The binder covers a surface formed by a helix and the neighbouring strand of its target, a Fis family transcriptional regulator from Halieaceae. All structures and binding effects described here are predictions, not measurements.

Target sequence: MRKTDKKRERDIVAALTRVCDEALDSSPGFAWITHFVDYGRFPESLVVVSVFKGDEQLRRARASKVDERLSALVSAELRAVGISLSAGSPQIRCDSEEACEREHGGNWQLRYR

Starting design, a 71-residue minibinder: MTELEKALDAYFDKFDEIIEEQLKENESVEIEFSVHPRHLYPRRVYRDEDGNIVYGIQIRPKTEEELEALQ

Predicted starting complex, target first:
């Protein structure tokens, strides 16, 4: 990694750790969060995925707008480290562990290819 | 700078060359590390179909079993 890419990766991971801590307390069914990025196409290639335990937990989150609150938190924490993505960006996603298992055999790399 | 940020810097400084070397022989590299008392950080680095390197880290809460193993 280039020196600037290491700093970006550190800043992203620190920001998403803060999201994870908050989501564990406030987002029923939230399981974990991840990102994918090609630093040669930054920030357009950055994808952040908030993963819920299953389809029902994700459905409940969408019905209660917990998914929207979580995406706004991701946007705000990324902005705090200098990365501007709107809360409604298609680069900020919610998903379910069960859907990935069913559709891609649990392979998140393949799912977000 | 927070303790998490210091730990991440130390991790990237130590393991970045190992990951780059492994990508010469593999399409993807996975390394799991723990720089946080409550989370694991499974890292995946892979080469996409266009040859670009894609980075990703999961922030995954430790299970009760994993938390107990930290005694």
């Amino acid at each position: 990694m280039r020196k600037t890419d290491k700093k970006r990766e550190r800043d992203i991971v620190a920001a998403l750790t803060r999201v994870c801590d908050e989501a564990l307390d406030s987002s029923p069914g939230f399981a974990w969060i991840t990102h994918f990025v090609d630093y040669g196409r930054f920030p357009e290639s950055l994808v952040v995925v908030s993963v819920f335990k299953g389809d029902e937990q994700l459905r409940r989150a969408r019905a209660s707008k917990v998914d929207e609150r979580l995406s706004a938190l991701v946007s705000a924490e990324l902005r705090a480290v200098g990365i501007s993505l709107s809360a409604g960006s298609p680069q900020i996603r919610c998903d379910s562990e069960e859907a990935c298992e069913r559709e891609h055999g649990g392979n998140w790399q393949l799912r977000y290819r | 700078m927070t303790e998490l940020e210091k730990a991440l810097d130390a991790y990237f400084d130590k393991f970045d060359e190992i990951i780059e070397e492994q990508l010469k022989e593999n399409e993807s590299v996975e390394i799991e590390f723990s720089v946080h008392p409550r989370h694991l950080y499974p890292r995946r680095v892979y080469r996409d179909e266009d040859g670009n390197i894609v980075y990703g880290i999961q922030i995954r809460p430790k299970t009760e079993e994993e938390l107990e193993a930290l005694q």

The binder's first helix lies against the target helix around R10. Its third strand pairs with the target backbone at I33 and V37, setting binder I59 among target L16, T17, C20 and I33. Mutations always refer to the binder, and each trial is compared with the parent, the best design so far.

Trial 1 is mutant Q58E; predicted target binding is preserved. Glutamate rests against target W32 and T34 as the similarly shaped glutamine does, suggesting that the site tolerates a negative charge. The starting design remains the parent.

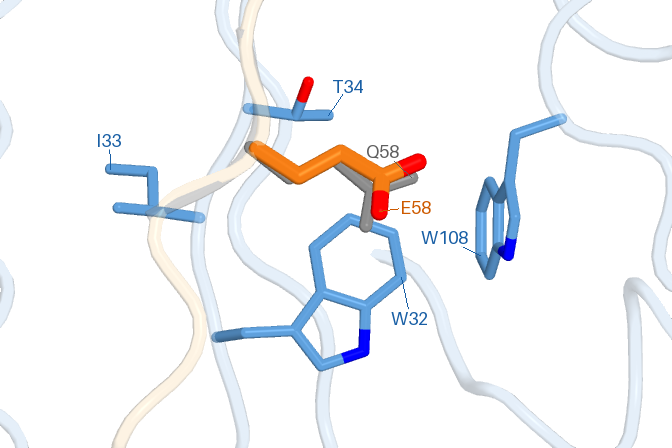
Q58E beside target W32 and T34, with the old side chain in gray, the new one in orange and target residues in blue. In every panel, a dashed line is a polar contact in that particular model; the discussion ignores those that don't recur across predictions.

Where L4N/Y46H/Y55I/Q58H is made in trial 2, predicted affinity drops sharply. In the parent, L4 meets target T17, Y46 meets target Q109, Y55 meets target M1 and Y39, and Q58 meets target W32 and T34. The variant cannot be placed reliably, so the loss cannot be traced to any one mutation.

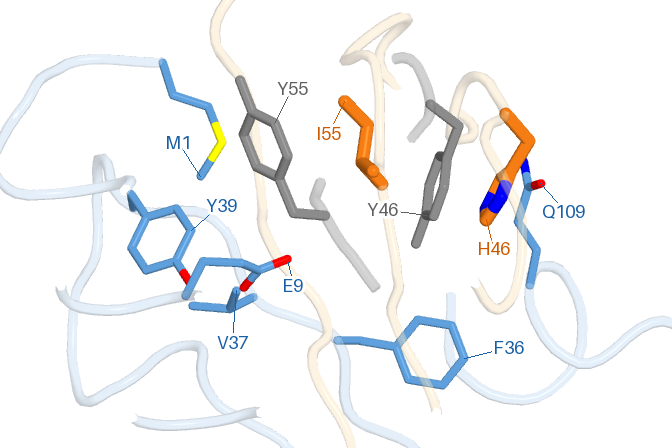
Y55I and Y46H, overlaid on the parent's pose, near target M1, V37, Y39 and Q109.

With D16M in place in trial 3, modelled binding falls. Aspartate hydrogen-bonds to the backbone of target M1 and lies against target K6, whereas methionine keeps only a packing contact with target M1. Losing an acidic partner for this positively charged region may be the cost.

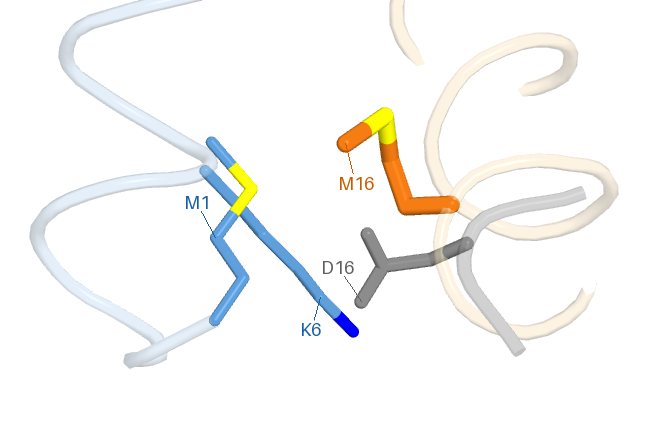
D16M beside target M1 and K6.

Trial 4 is mutant E5D/Q58R/I59F/P61G; predicted binding is greatly diminished. No dependable arrangement of the complex emerges. Phenylalanine may crowd the site that I59 fills, and glycine removes the proline ring that meets target C20, L24 and W32, but neither effect is isolated.

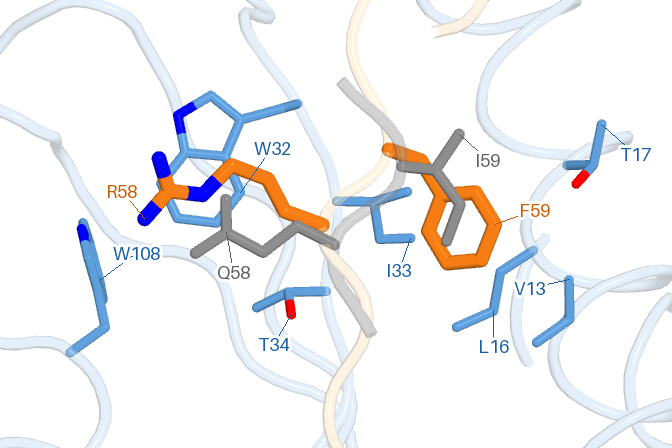
I59F and Q58R with target L16, T17, W32, I33 and T34.

Where Y41M/I59E is made in trial 5, computed affinity falls steeply, and the binder's position becomes uncertain. Methionine lacks the hydroxyl with which Y41 can bond to target T17, while glutamate brings a charge to the largely nonpolar site by target L16 and I33. Either could contribute.

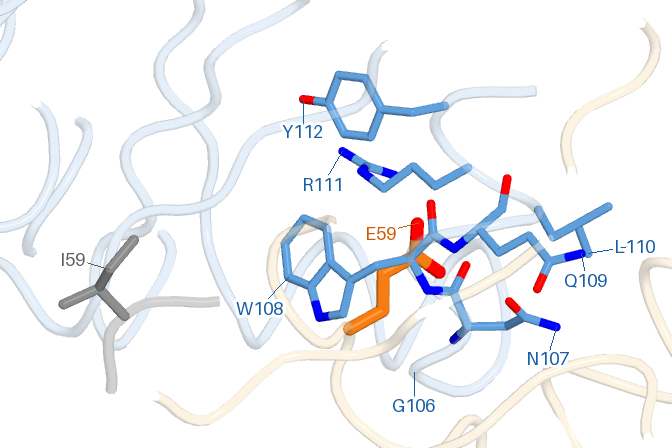
I59E, overlaid on the parent's pose, with target residues G106 to Y112 drawn.

With H36N in place in trial 6, predicted binding stays level. The loop histidine only grazes target T17 and D21, and asparagine still grazes target T17, so little seems to be at stake. The mutation is not kept.

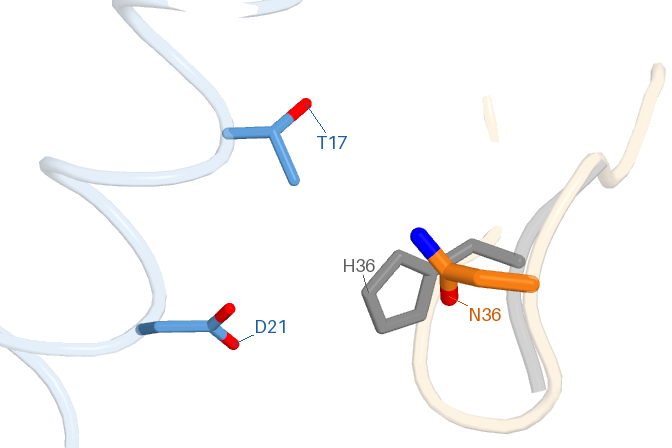
H36N near target T17 and D21.

Trial 7 is mutant L8I/E20K/I57A/I59L; modelled binding is diminished. Position 8 loses contact with target R10 and V13, and position 20 loses its hydrogen bond to target M1. A57 retains backbone bonding but no longer reaches target V13, while L59 stays in its site without touching target T17. The loss may be spread across these changes.

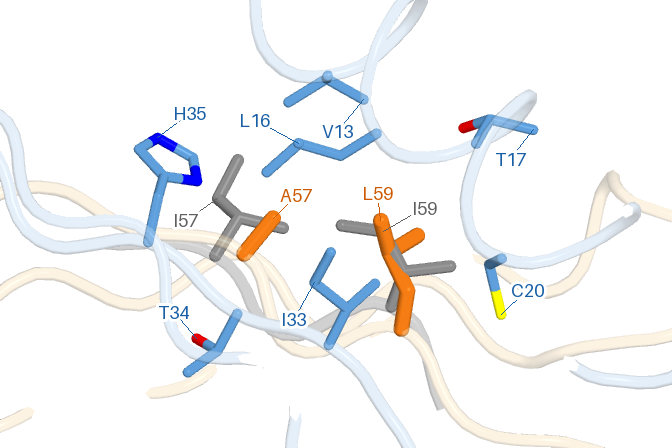
I59L and I57A with target V13, L16, T17, C20, I33 and H35.

Where R44H/G56P/I57M/I59Y is made in trial 8, expected affinity is far lower. The parent's R44 hydrogen-bonds to target Q109, and the other mutations fall in the pairing strand. Proline could distort that strand and tyrosine could overfill the I59 site, but there is no trustworthy pose to confirm either idea.

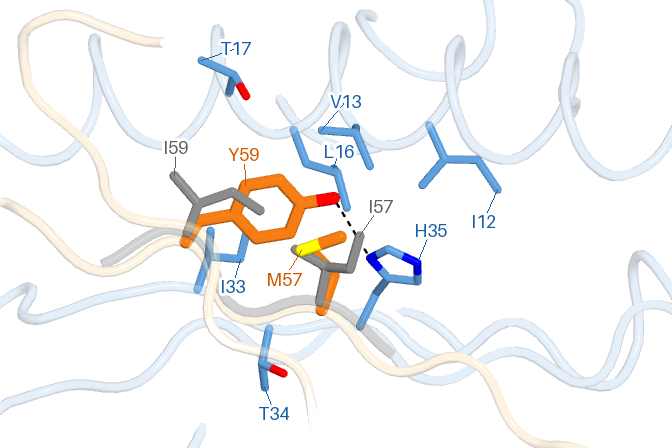
I59Y and I57M with target V13, L16, T17, I33 and H35.

With L4R/N52L/I57Y/Q58K in place in trial 9, predicted binding falls heavily. A charged residue replaces the leucine against target T17, and a bulky ring replaces the isoleucine against target E9, V13 and H35. The new contacts are too uncertain to explain the result, and the starting design is still the parent.

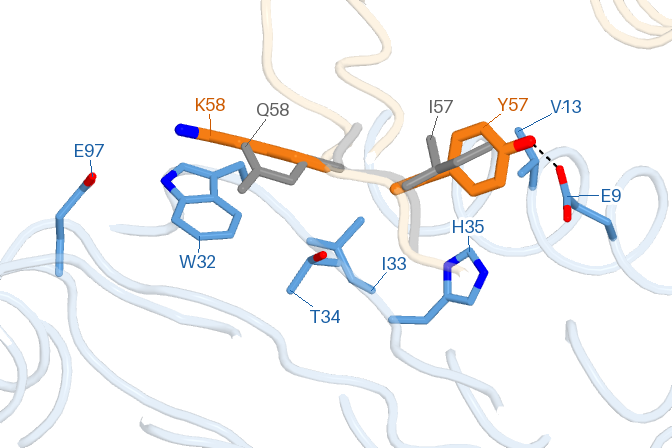
I57Y and Q58K with target E9, V13, W32, T34 and H35.

Trial 10 is mutant I57T; predicted target binding is enhanced. Isoleucine presents a nonpolar side chain to both target V13 and the charged target E9. Threonine keeps the first contact and hydrogen-bonds to the glutamate, and its backbone now pairs with target H35. A small, partly polar residue appears to suit this mixed site in this background, and the variant becomes the parent.

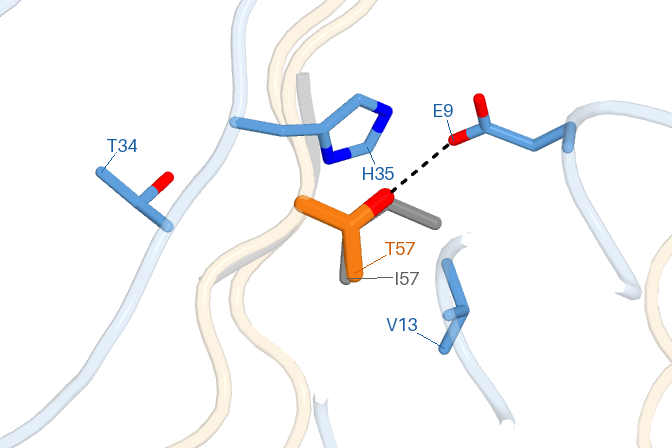
I57T with target E9, V13, T34 and H35.

Where F15S/H39Y is made in trial 11, computed affinity climbs markedly. Binder H39 offers only a hydrogen bond to target D21. Tyrosine bonds to both the side chain and backbone of that aspartate and lays its ring along target T17, C20 and L24. Position 15 has no lasting target contact in either form, so the tyrosine is the likelier cause, though it is not tested alone. Both mutations are carried forward.

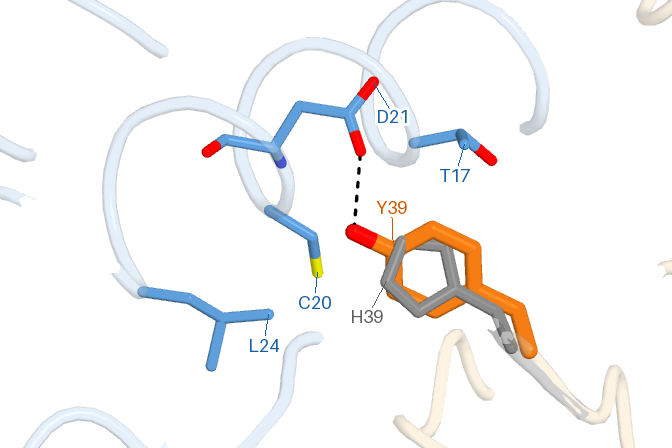
H39Y with target T17, C20, D21 and L24.

With Y55I/G56Q in place in trial 12, modelled binding falls. Isoleucine retains the tyrosine's contacts with target M1 and Y39 and its backbone bond to target V37, and glutamine adds hydrogen bonds to target T34 and Q109. These contacts do not explain the decline, and the parent stands.

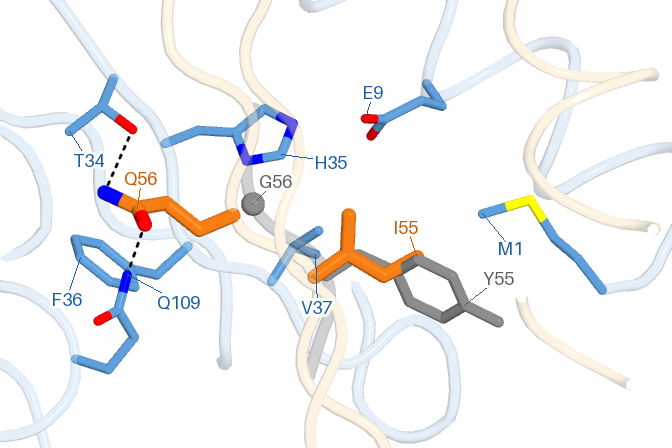
Y55I and G56Q with target M1, T34, F36, V37 and Q109.

Trial 13 is mutant I18E/E27G/P42I/V54I; predicted binding is enhanced. Only position 54 meets the target: valine brushes target F36 and V37, while isoleucine settles against target D38. Elsewhere, binder D13 gains a salt bridge to target K6. The other mutations might act through the binder's own fold, so the credit cannot be divided. All four pass into the parent.

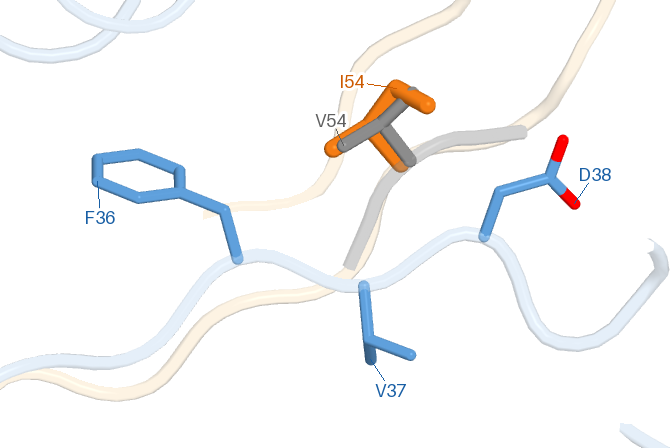
V54I beside target F36, V37 and D38.

Where I54V/T57I is made in trial 14, predicted affinity is preserved. These reversions give up the contact with target D38 and the hydrogen bond to target E9, although I57 keeps backbone bonds to target T34 and H35. Neither lost interaction seems essential in this background, which tempers the reading of trial 10. The parent keeps I54 and T57.

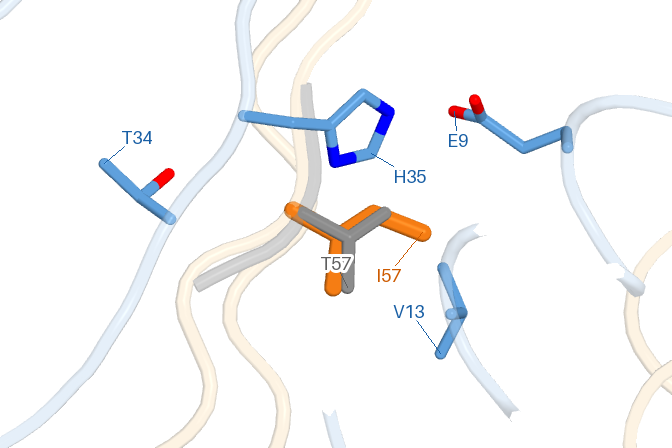
T57I with target E9, V13, T34 and H35.

With G56F in place in trial 15, computed binding stays level. Glycine hardly reaches the target, whereas phenylalanine lies across target T34 and F36. There is apparently room for a ring but no clear benefit, and glycine stays.

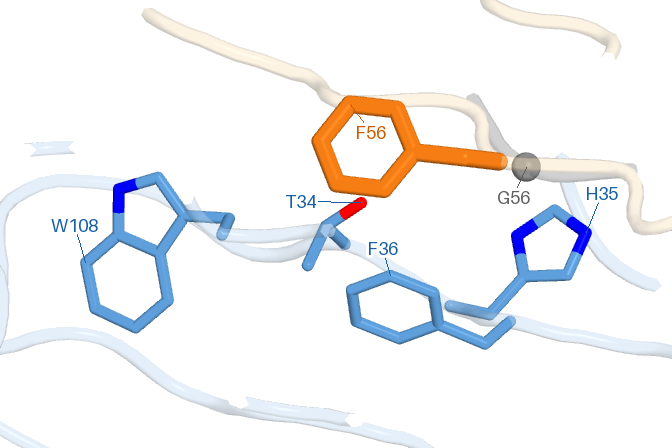
G56F with target T34, H35, F36 and W108.

Trial 16 is mutant Y11N/R44D; expected binding is preserved. Position 11 makes no sustained target contact, and position 44 only skims target Q109, whether as the parent's arginine or as aspartate. That marginal role may be why reversing the charge matters so little. Neither mutation is kept.

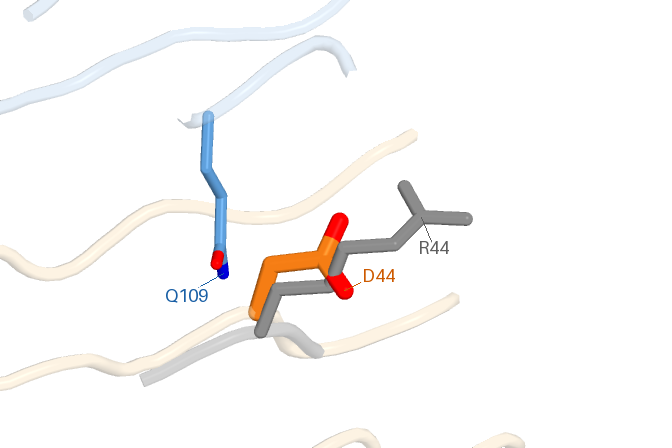
R44D near target Q109.

Where Y39P/T57I is made in trial 17, modelled affinity slips. Proline gives up the tyrosine's hydrogen bonds and broad packing, leaving a faint touch on target T17, and binder R38 loses its salt bridge to target D21. I57 again lacks the hydrogen bond to target E9, but since trial 14 tolerates that change, Y39P is the more probable cause.

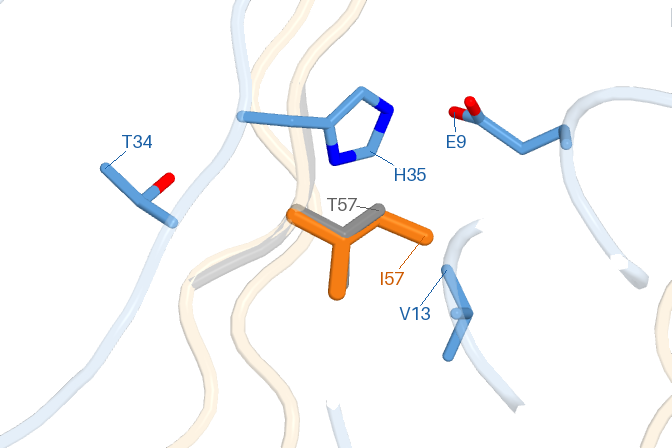
T57I beside target E9, V13, T34 and H35.

With F12T in place in trial 18, predicted binding falls. Phenylalanine lies against target E9 and R10, whose long side chains offer nonpolar surface beneath their charged tips. Threonine makes no stable contact, probably because it is too short to span the gap between the helices.

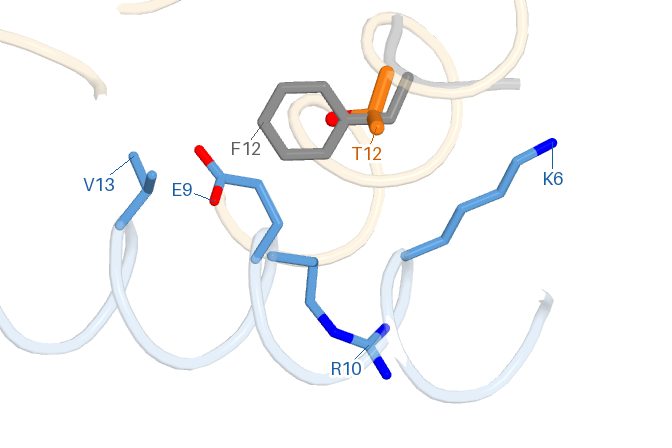
F12T with target K6, E9, R10 and V13.

Trial 19 is mutant L4W/N52H; computed binding is about the same. Tryptophan keeps the leucine's contacts with target A14 and T17 and extends to target R18, while histidine sits more firmly against target D38. Binder E5 gains a salt bridge to target R18 as binder D13 loses its bridge to target K6, so gains and losses may cancel. The parent is retained.

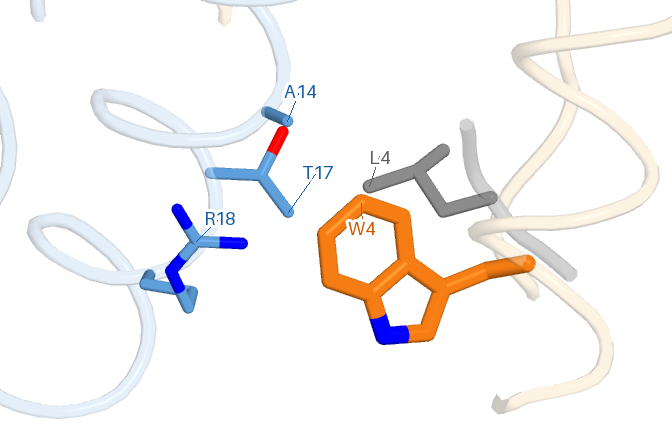
L4W with target A14, T17 and R18.

The best design overall comes from trial 13. It carries F15S/I18E/E27G/H39Y/P42I/V54I/I57T, has a confidently modelled interface, and is predicted to bind far better than the starting design.

Final sequence: MTELEKALDAYFDKSDEEIEEQLKENGSVEIEFSVHPRYLYIRRVYRDEDGNIIYGTQIRPKTEEELEALQ

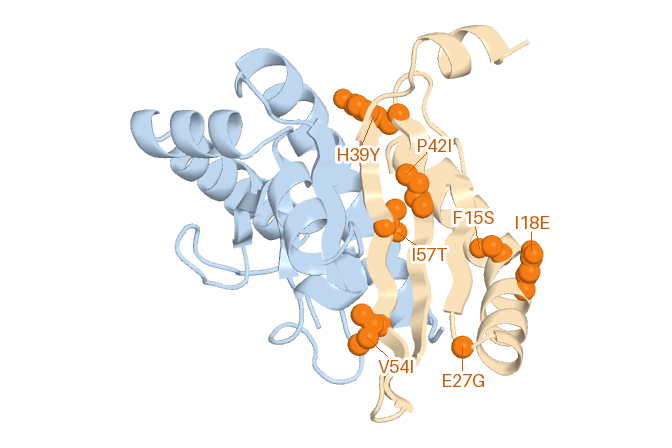
The final complex, with the target in pale blue, the binder in pale orange and side chains that differ from the start as orange spheres.

Against this target, the predictions favor a binder strand that pairs with the backbone from target I33 to V37 while nearby side chains cover the target helix. They favor isoleucine at binder position 59, in the nonpolar site by target L16, C20 and I33, although every replacement there comes with other mutations. At binder position 39 they favor tyrosine, which combines packing toward target L24 with hydrogen bonds to target D21. Position 57 suits a branched residue that reaches target V13, with threonine ahead of isoleucine in the starting background but not clearly so later. On the binder helix, the preferences are a large nonpolar residue at 12, against target E9 and R10, and an acidic one at 16, near target M1 and K6. The best design also retains Y41 and Y55.

Binder positions 36, 44, 56 and 58 each tolerate some change without a predicted gain. The predictions argue against shrinking F12 or making D16 nonpolar and, less certainly because the mutations come in groups, against a charged or aromatic residue at 59 and proline at 39 or 56.